The target is a Ribonuclease R winged-helix domain-containing protein from Pseudomonadota.

Here is its sequence: MGLAEHKREDRRLLILKALASENDYAISDMVIRSMLREYGHSESADTIRTDIAWLDEQGLVTSERVGVATVAIITDRGLDVANGHSIVPGVRRPRPGECNG

And here is the minibinder we start from: SNEEMAQRSAELIAMQIELFTGEMLAQGVSPEEAGRRAAEFKSELTELYGRRLEERIARQAAQ

In silico complex, binder last:
Amino acid sequence: MGLAEHKREDRRLLILKALASENDYAISDMVIRSMLREYGHSESADTIRTDIAWLDEQGLVTSERVGVATVAIITDRGLDVANGHSIVPGVRRPRPGECNG
Amino acid sequence: SNEEMAQRSAELIAMQIELFTGEMLAQGVSPEEAGRRAAEFKSELTELYGRRLEERIARQAAQ
Repeated sequence: MGLAEHKREDRRLLILKALASENDYAISDMVIRSMLREYGHSESADTIRTDIAWLDEQGLVTSERVGVATVAIITDRGLDVANGHSIVPGVRRPRPGECNG
Repeated sequence: SNEEMAQRSAELIAMQIELFTGEMLAQGVSPEEAGRRAAEFKSELTELYGRRLEERIARQAAQ
């Protein structure tokens, strides 16, 4: 597994964690990008949208376009993955104690 | 609570509109056009959040 793939898997988990923190709400790609930047992950808008689309295909989020924005909401399966209760190839597994709550 | 969800929804909508508008301006969209697109985005996002709240209330009533 290459460095780029490791980074992608980590980024996908961080997106799920961001959405899990607002699990009842649809959150735009712009907000997700801003949240990841606060955690030290500077990602392009295209990268974030690509990850959201991939997560949608896996059933971990649902997404839709609202104007030019992509909005996403985490599914029950996505929440399980974000909390370490399920494993999906392509998403980094959270370490013990990484999830609060 | 449904009241807390409505409050958070309003906060999230406002934040997303601000970021949306800033993105439009950064892409070179005129302030007038950015405002028009932001109003449309706000309307669509408000409808989506309203639908989510209604679904939550319906699930609570079914339990």

Every structure and outcome that follows is a computed prediction, and none has been tested in an experiment.

Our first mutant is L12F+R52L, and predicted binding is essentially unchanged. On the binder's first helix, L12 lies against target Y25 and I27, whereas phenylalanine meets target E22 and V31. On the second helix, leucine at 52 rests on target I73, as arginine did. One set of contacts seems to be traded for a comparable one, and the starting design remains the running best.

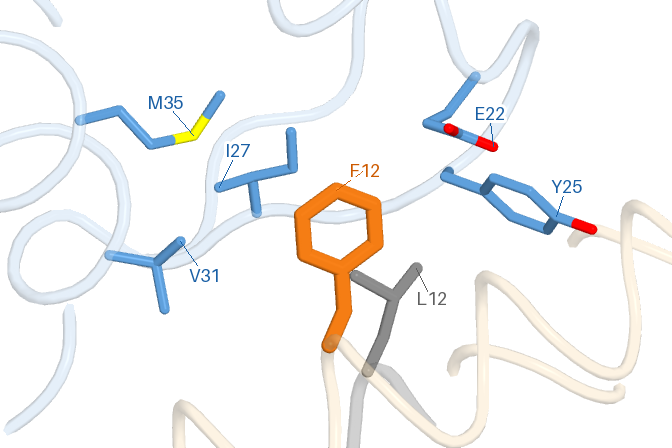
L12F is shown with target E22, Y25, I27, V31 and M35, with the old side chain gray, the new one orange and the target's residues blue. Throughout, dashed lines are the polar contacts of just the one model drawn; the text counts only contacts that most of the models share.

Next is K42L+R56H, which comes out ahead in the prediction. Both changes are on the second helix. Binder position 42 has no lasting contact with the target before or after, and histidine at 56 gives up a salt bridge to target D24. The contacts therefore don't explain the gain, and we can't assign it to either change. We carry both forward in the running best.

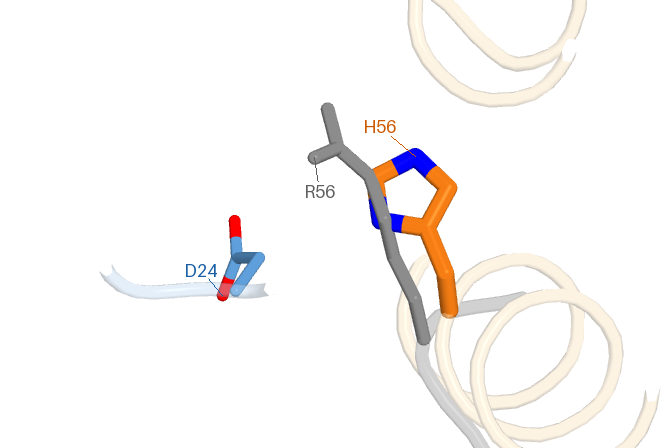
R56H is shown beside target D24.

With L12R+M15F, predicted affinity decreases. Binder position 15, on the first helix, touches target V31 as either methionine or phenylalanine. Arginine at 12 loses target I27 and forms a salt bridge with target E22, while binder R8 loses its own bridge to that glutamate. The arginines may be competing for one partner, so that nonpolar packing is lost for little return.

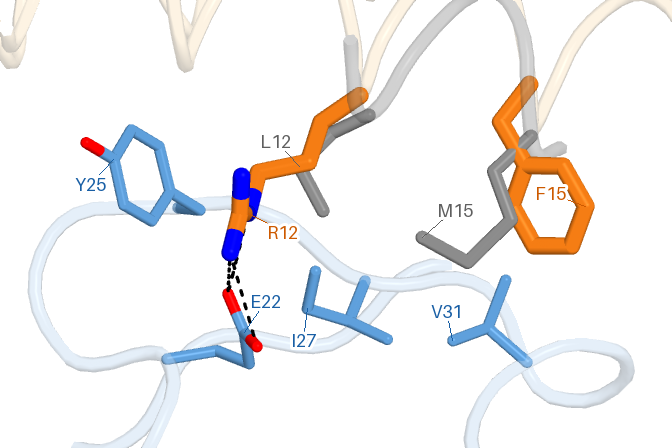
L12R+M15F appears with target E22, Y25, I27 and V31.

Now take L12I alone, which is predicted to impair binding. In the running best, binder L12 reaches target E22, Y25 and I27; isoleucine keeps Y25 and I27 but misses E22. These side chains are the same size and similarly hydrophobic, so shape is the likely issue: isoleucine branches closer to the backbone and is less at home in a helix.

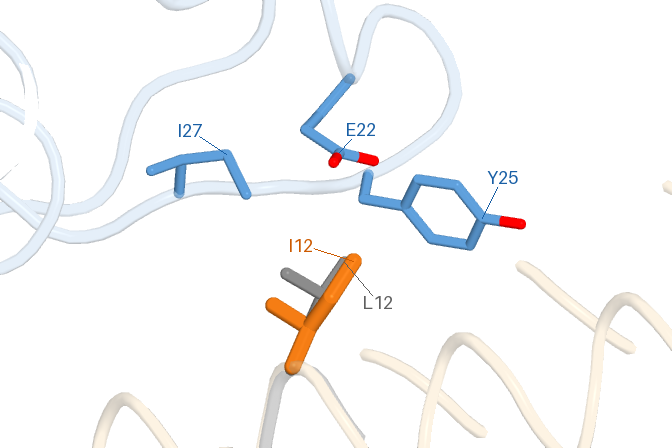
L12I is drawn with target E22, Y25 and I27.

The mutant L12R comes out far behind in the prediction. The binder can no longer be placed reliably, so we have no new contacts to read. Plausibly, a charged group is a poor substitute for leucine beside target Y25 and I27. The same change did less harm alongside M15F, for reasons the contacts don't reveal.

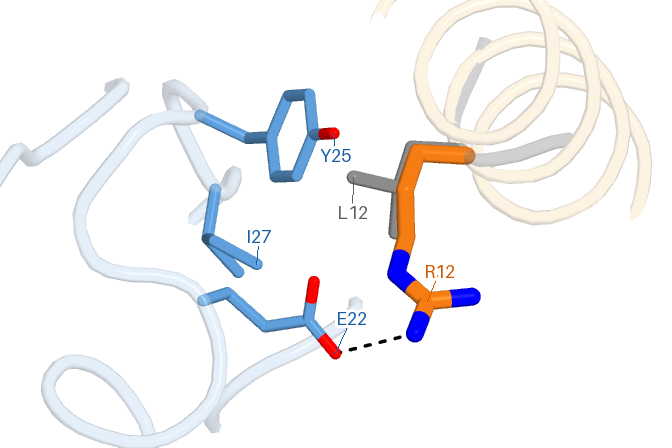
L12R is shown near target E22, Y25 and I27.

For Q16L+R52E, predicted affinity decreases sharply, and again there is no trustworthy bound arrangement. In the running best, Q16 on the binder's first helix hydrogen bonds to the side chain and backbone of target S28, which a leucine side chain cannot do. Glutamate at binder 52 reverses a charge beside target I73. Either could be responsible.

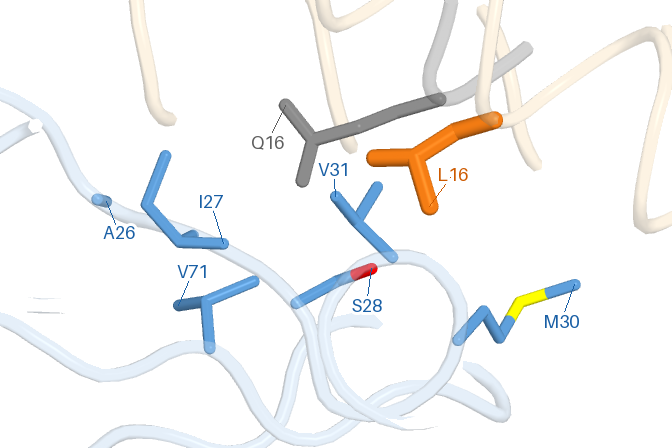
Q16L appears among target A26, I27, S28, M30, V31 and V71.

L19D+R52M comes out about level in the prediction. Aspartate at 19, on the first helix, still touches target M30 and V31, though we might expect a charge to be unwelcome there. Methionine at 52 moves from target I73 to Y25. Elsewhere, binder Q16 swaps a hydrogen bond to target S28 for one to the backbone of target A26, and binder F41 leaves target M30. Gains and losses may cancel, and we keep neither change.

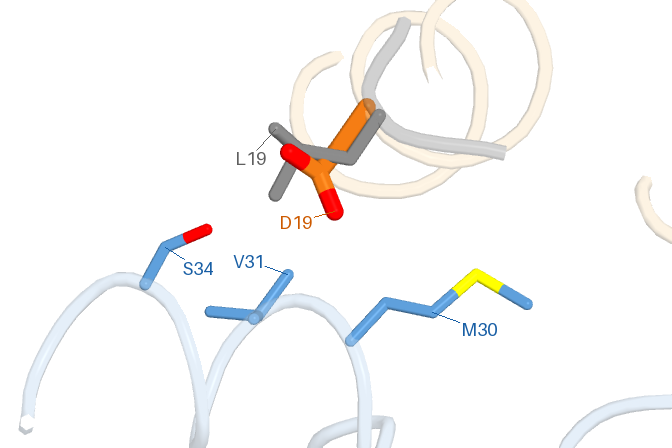
L19D is drawn with target M30, V31 and S34.

With R8Y+L12I, the modelled interface deteriorates. Tyrosine at 8, on the first helix, stays against target Y25 but replaces the salt bridge to target E22 with a hydrogen bond. Isoleucine at 12 holds only target Y25, and binder M15 loses target V31. Since L12I was unfavorable alone, we can't say whether losing the salt bridge adds to the cost.

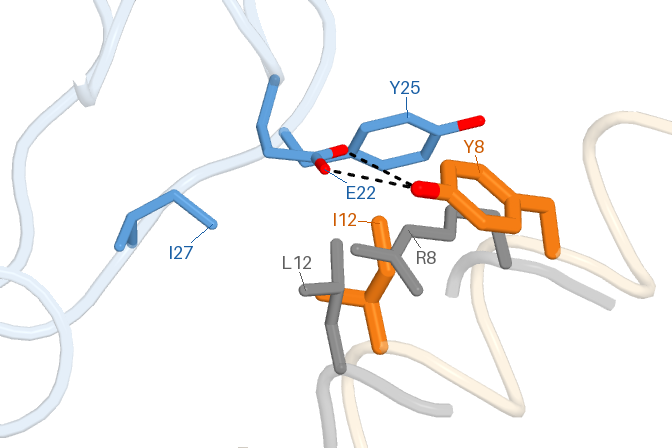
R8Y+L12I is shown with target E22, Y25 and I27.

Moving to the second helix, L48F is predicted to improve binding greatly. Leucine here touches only target A26. Phenylalanine keeps that contact and extends to E64, V66 and V71 on the target's strands. The broad ring probably covers a largely nonpolar surface that leucine cannot span. That apparently outweighs binder L12 losing target E22 and Y25, and binder Q16 losing its bond to the target S28 backbone. Binder F41 also gains target V68. L48F joins the running best.

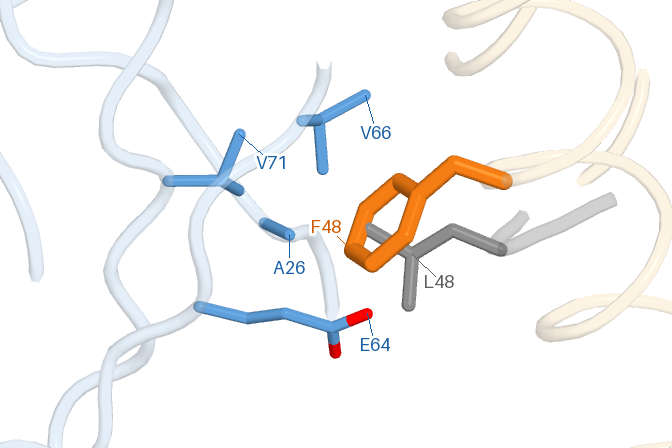
L48F appears with target A26, E64, V66 and V71.

Next door, Y49P makes the modelled interface deteriorate severely. Binder Y49 only grazes target A26 and I27; proline meets target I73 instead, and the whole binder shifts. Binder S9 picks up target Y25, but binder F41 loses target M30 and V68, and binder F48 loses target V66. Proline lacks the backbone hydrogen that a helix needs for bonding, so it probably distorts the helix carrying both phenylalanines.

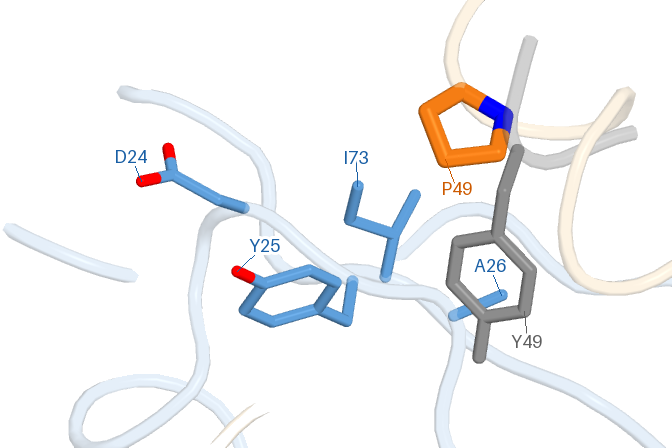
Y49P is shown with target D24, Y25, A26 and I73, with the old binder superimposed on the new pose.

E44R+R52S falls far behind the running best in the prediction. On the second helix, E44 brushes target V66, G67 and V68, and arginine settles against G67. Binder R52 lies along target A26 and I73, while serine makes no sustained contact. Losing that reach could matter, since the longer leucine and methionine were tolerated at 52 in earlier pairs, but the charge reversal at 44 may also contribute.

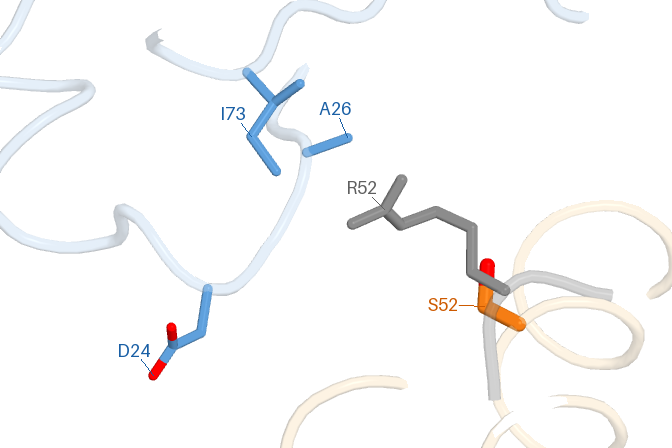
R52S is drawn with target D24, A26 and I73.

Predicted affinity decreases for A14S+A34V, which alters an alanine in each helix. Neither binder position engages the target before or after, so the contacts offer no explanation. Serine and valine both favor helices less than alanine does, and the cost may lie in the binder's own fold.

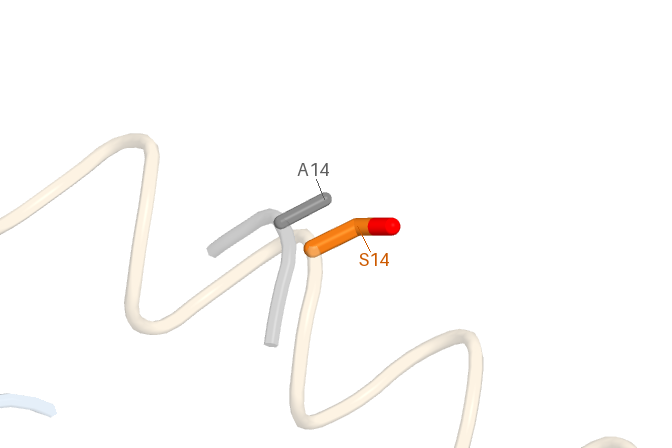
A14S is shown with no target residue near enough to draw.

The single change E44M is predicted to impair binding. Glutamate skims target V66, G67 and V68, and methionine skims only V66 and G67. That small difference hardly explains the result, although a polar side chain may simply suit the edge of this target loop better.

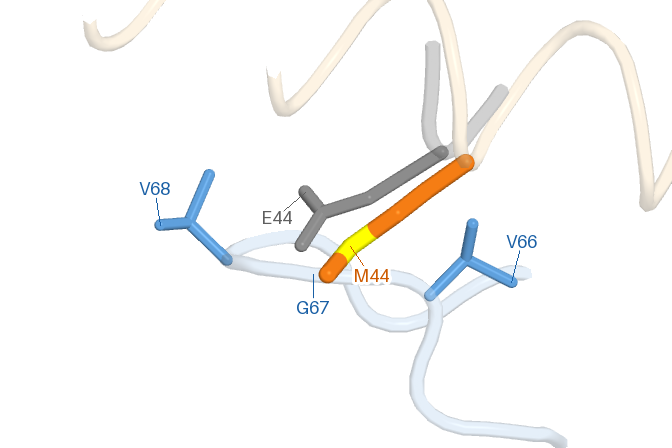
E44M appears beside target V66, G67 and V68.

With F48L+R51Q, we see a large decrease in predicted affinity. Leucine at 48 retreats to target A26 alone, and glutamine at 51, a helical turn away, loses arginine's salt bridge to target E64. Binder L12 regains target E22 and Y25, evidently without making up the difference. This agrees with what L48F showed us, though it leaves the separate cost of R51Q unknown.

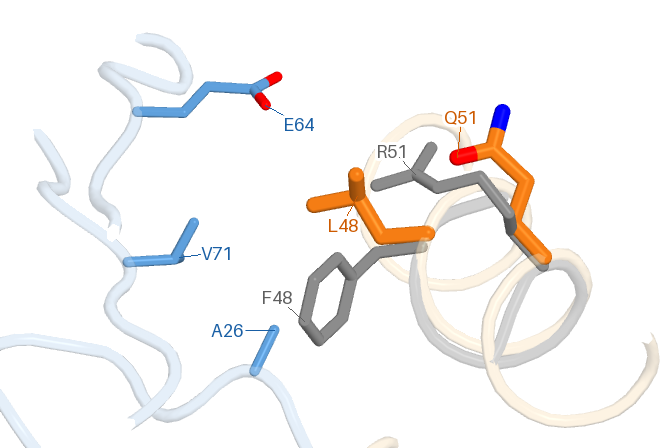
F48L+R51Q is shown with target A26, E64 and V71, with the old binder superimposed on the new pose.

F41L+L45G, both on the second helix, comes out behind in the prediction. Leucine at 41 keeps target M30 and V68 but no longer reaches A69, and binder Q16 loses target V31. Position 45 stays in marginal contact with target V66. Reduced coverage at 41 and a helix loosened by glycine are both plausible causes.

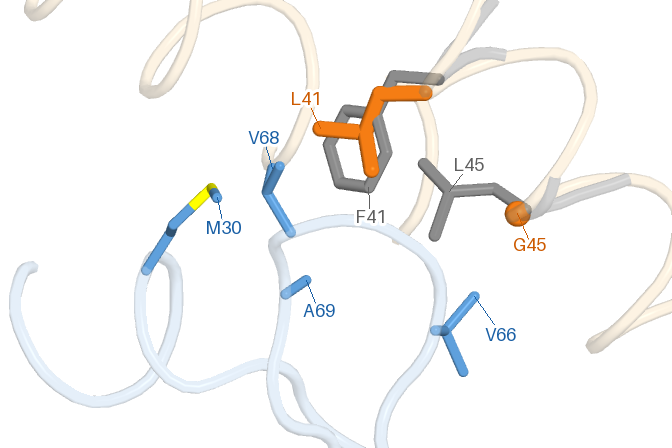
F41L+L45G is drawn with target M30, V66, V68 and A69.

What about L45W? The modelled interface deteriorates badly. Leucine scarcely reaches target V66, whereas tryptophan presses against target S28, V66, A69 and V71. Meanwhile, the salt bridge from binder R51 to target E64 disappears. The bulky ring may crowd a surface that binder F48 already uses, so touching more of the target need not mean fitting it better.

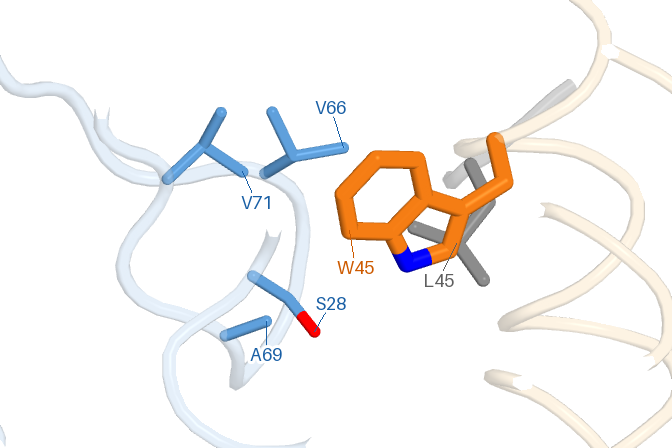
L45W appears with target S28, V66, A69 and V71.

E4F+F41L is predicted to impair binding. Phenylalanine at 4, on the first helix, makes glancing contact with target Y25, where glutamate had no steady partner. Leucine at 41 keeps target V68 but loses M30 and A69. New contacts, including a salt bridge from binder E23 to target R33, don't appear to compensate. Both mutants containing F41L lose ground, which suggests the ring matters, although neither isolates it.

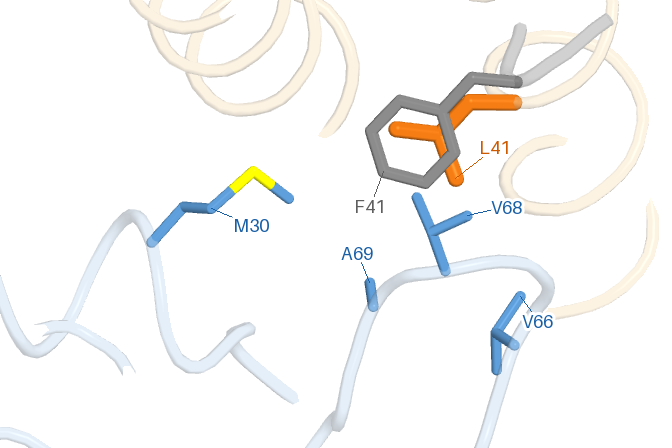
F41L is shown with target M30, V66, V68 and A69.

For M5W+Q16N, predicted affinity increases. Near the start of the first helix, M5 only brushes target D24, while tryptophan lies against N23 and D24 in that target loop. The shorter asparagine at 16 keeps the hydrogen bond to target S28 but gives up target V31, and binder L12 moves from target I27 to E22. Better coverage of the loop could explain the gain, but we can't separate the changes. Both are carried forward.

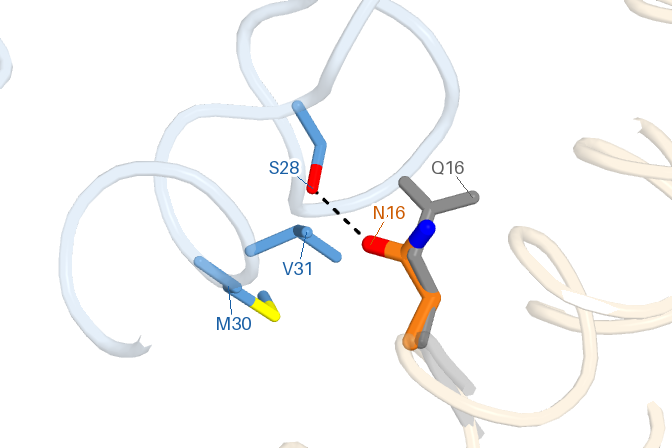
Q16N is drawn with target S28, M30 and V31.

That makes M5W+Q16N+K42L+L48F+R56H the best design overall. It comes out far ahead of the start in the prediction, and its interface is modelled with confidence.

Here is its sequence: SNEEWAQRSAELIAMNIELFTGEMLAQGVSPEEAGRRAAEFLSELTEFYGRRLEEHIARQAAQ

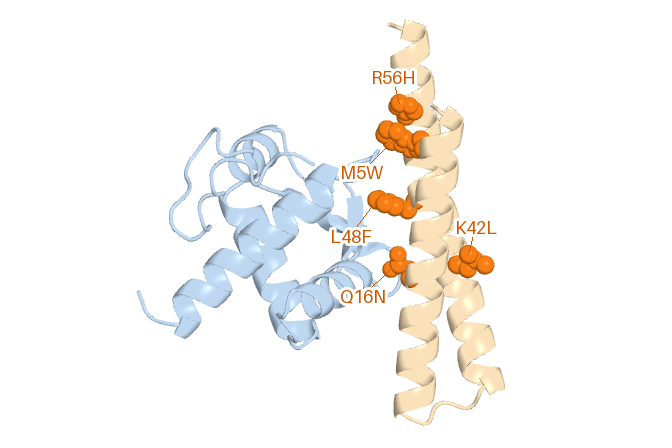
The whole final complex is shown with the target pale blue, the binder pale orange and the side chains that differ from the start as orange spheres.

So what does this target want? Most clearly, the predictions favor phenylalanine at binder 48, spanning target A26, E64, V66 and V71. They also appear to favor phenylalanine at 41, which joins binder F20 against target M30 and V68. Binder M15 and L19 cover the target helix around V31, though 19 tolerated aspartate in one pair. At binder 12, leucine is preferred to isoleucine or arginine, and phenylalanine seems acceptable.

Around that packing, the favored design puts polar partners: binder R8, R51 and R52 form salt bridges with target E22, E64 and D24, respectively, and binder Y49 hydrogen bonds to the backbone of target A26. An amide at binder 16 bonds to target S28, with asparagine favored in combination with tryptophan at 5. At binder 44, glutamate does better than methionine.

The predictions argue against proline at binder 49 and tryptophan at 45. More tentatively, because those changes came in pairs, they discourage leucine at 16, serine or glutamate at 52, and residues that weaken the binder's helices, even away from the interface.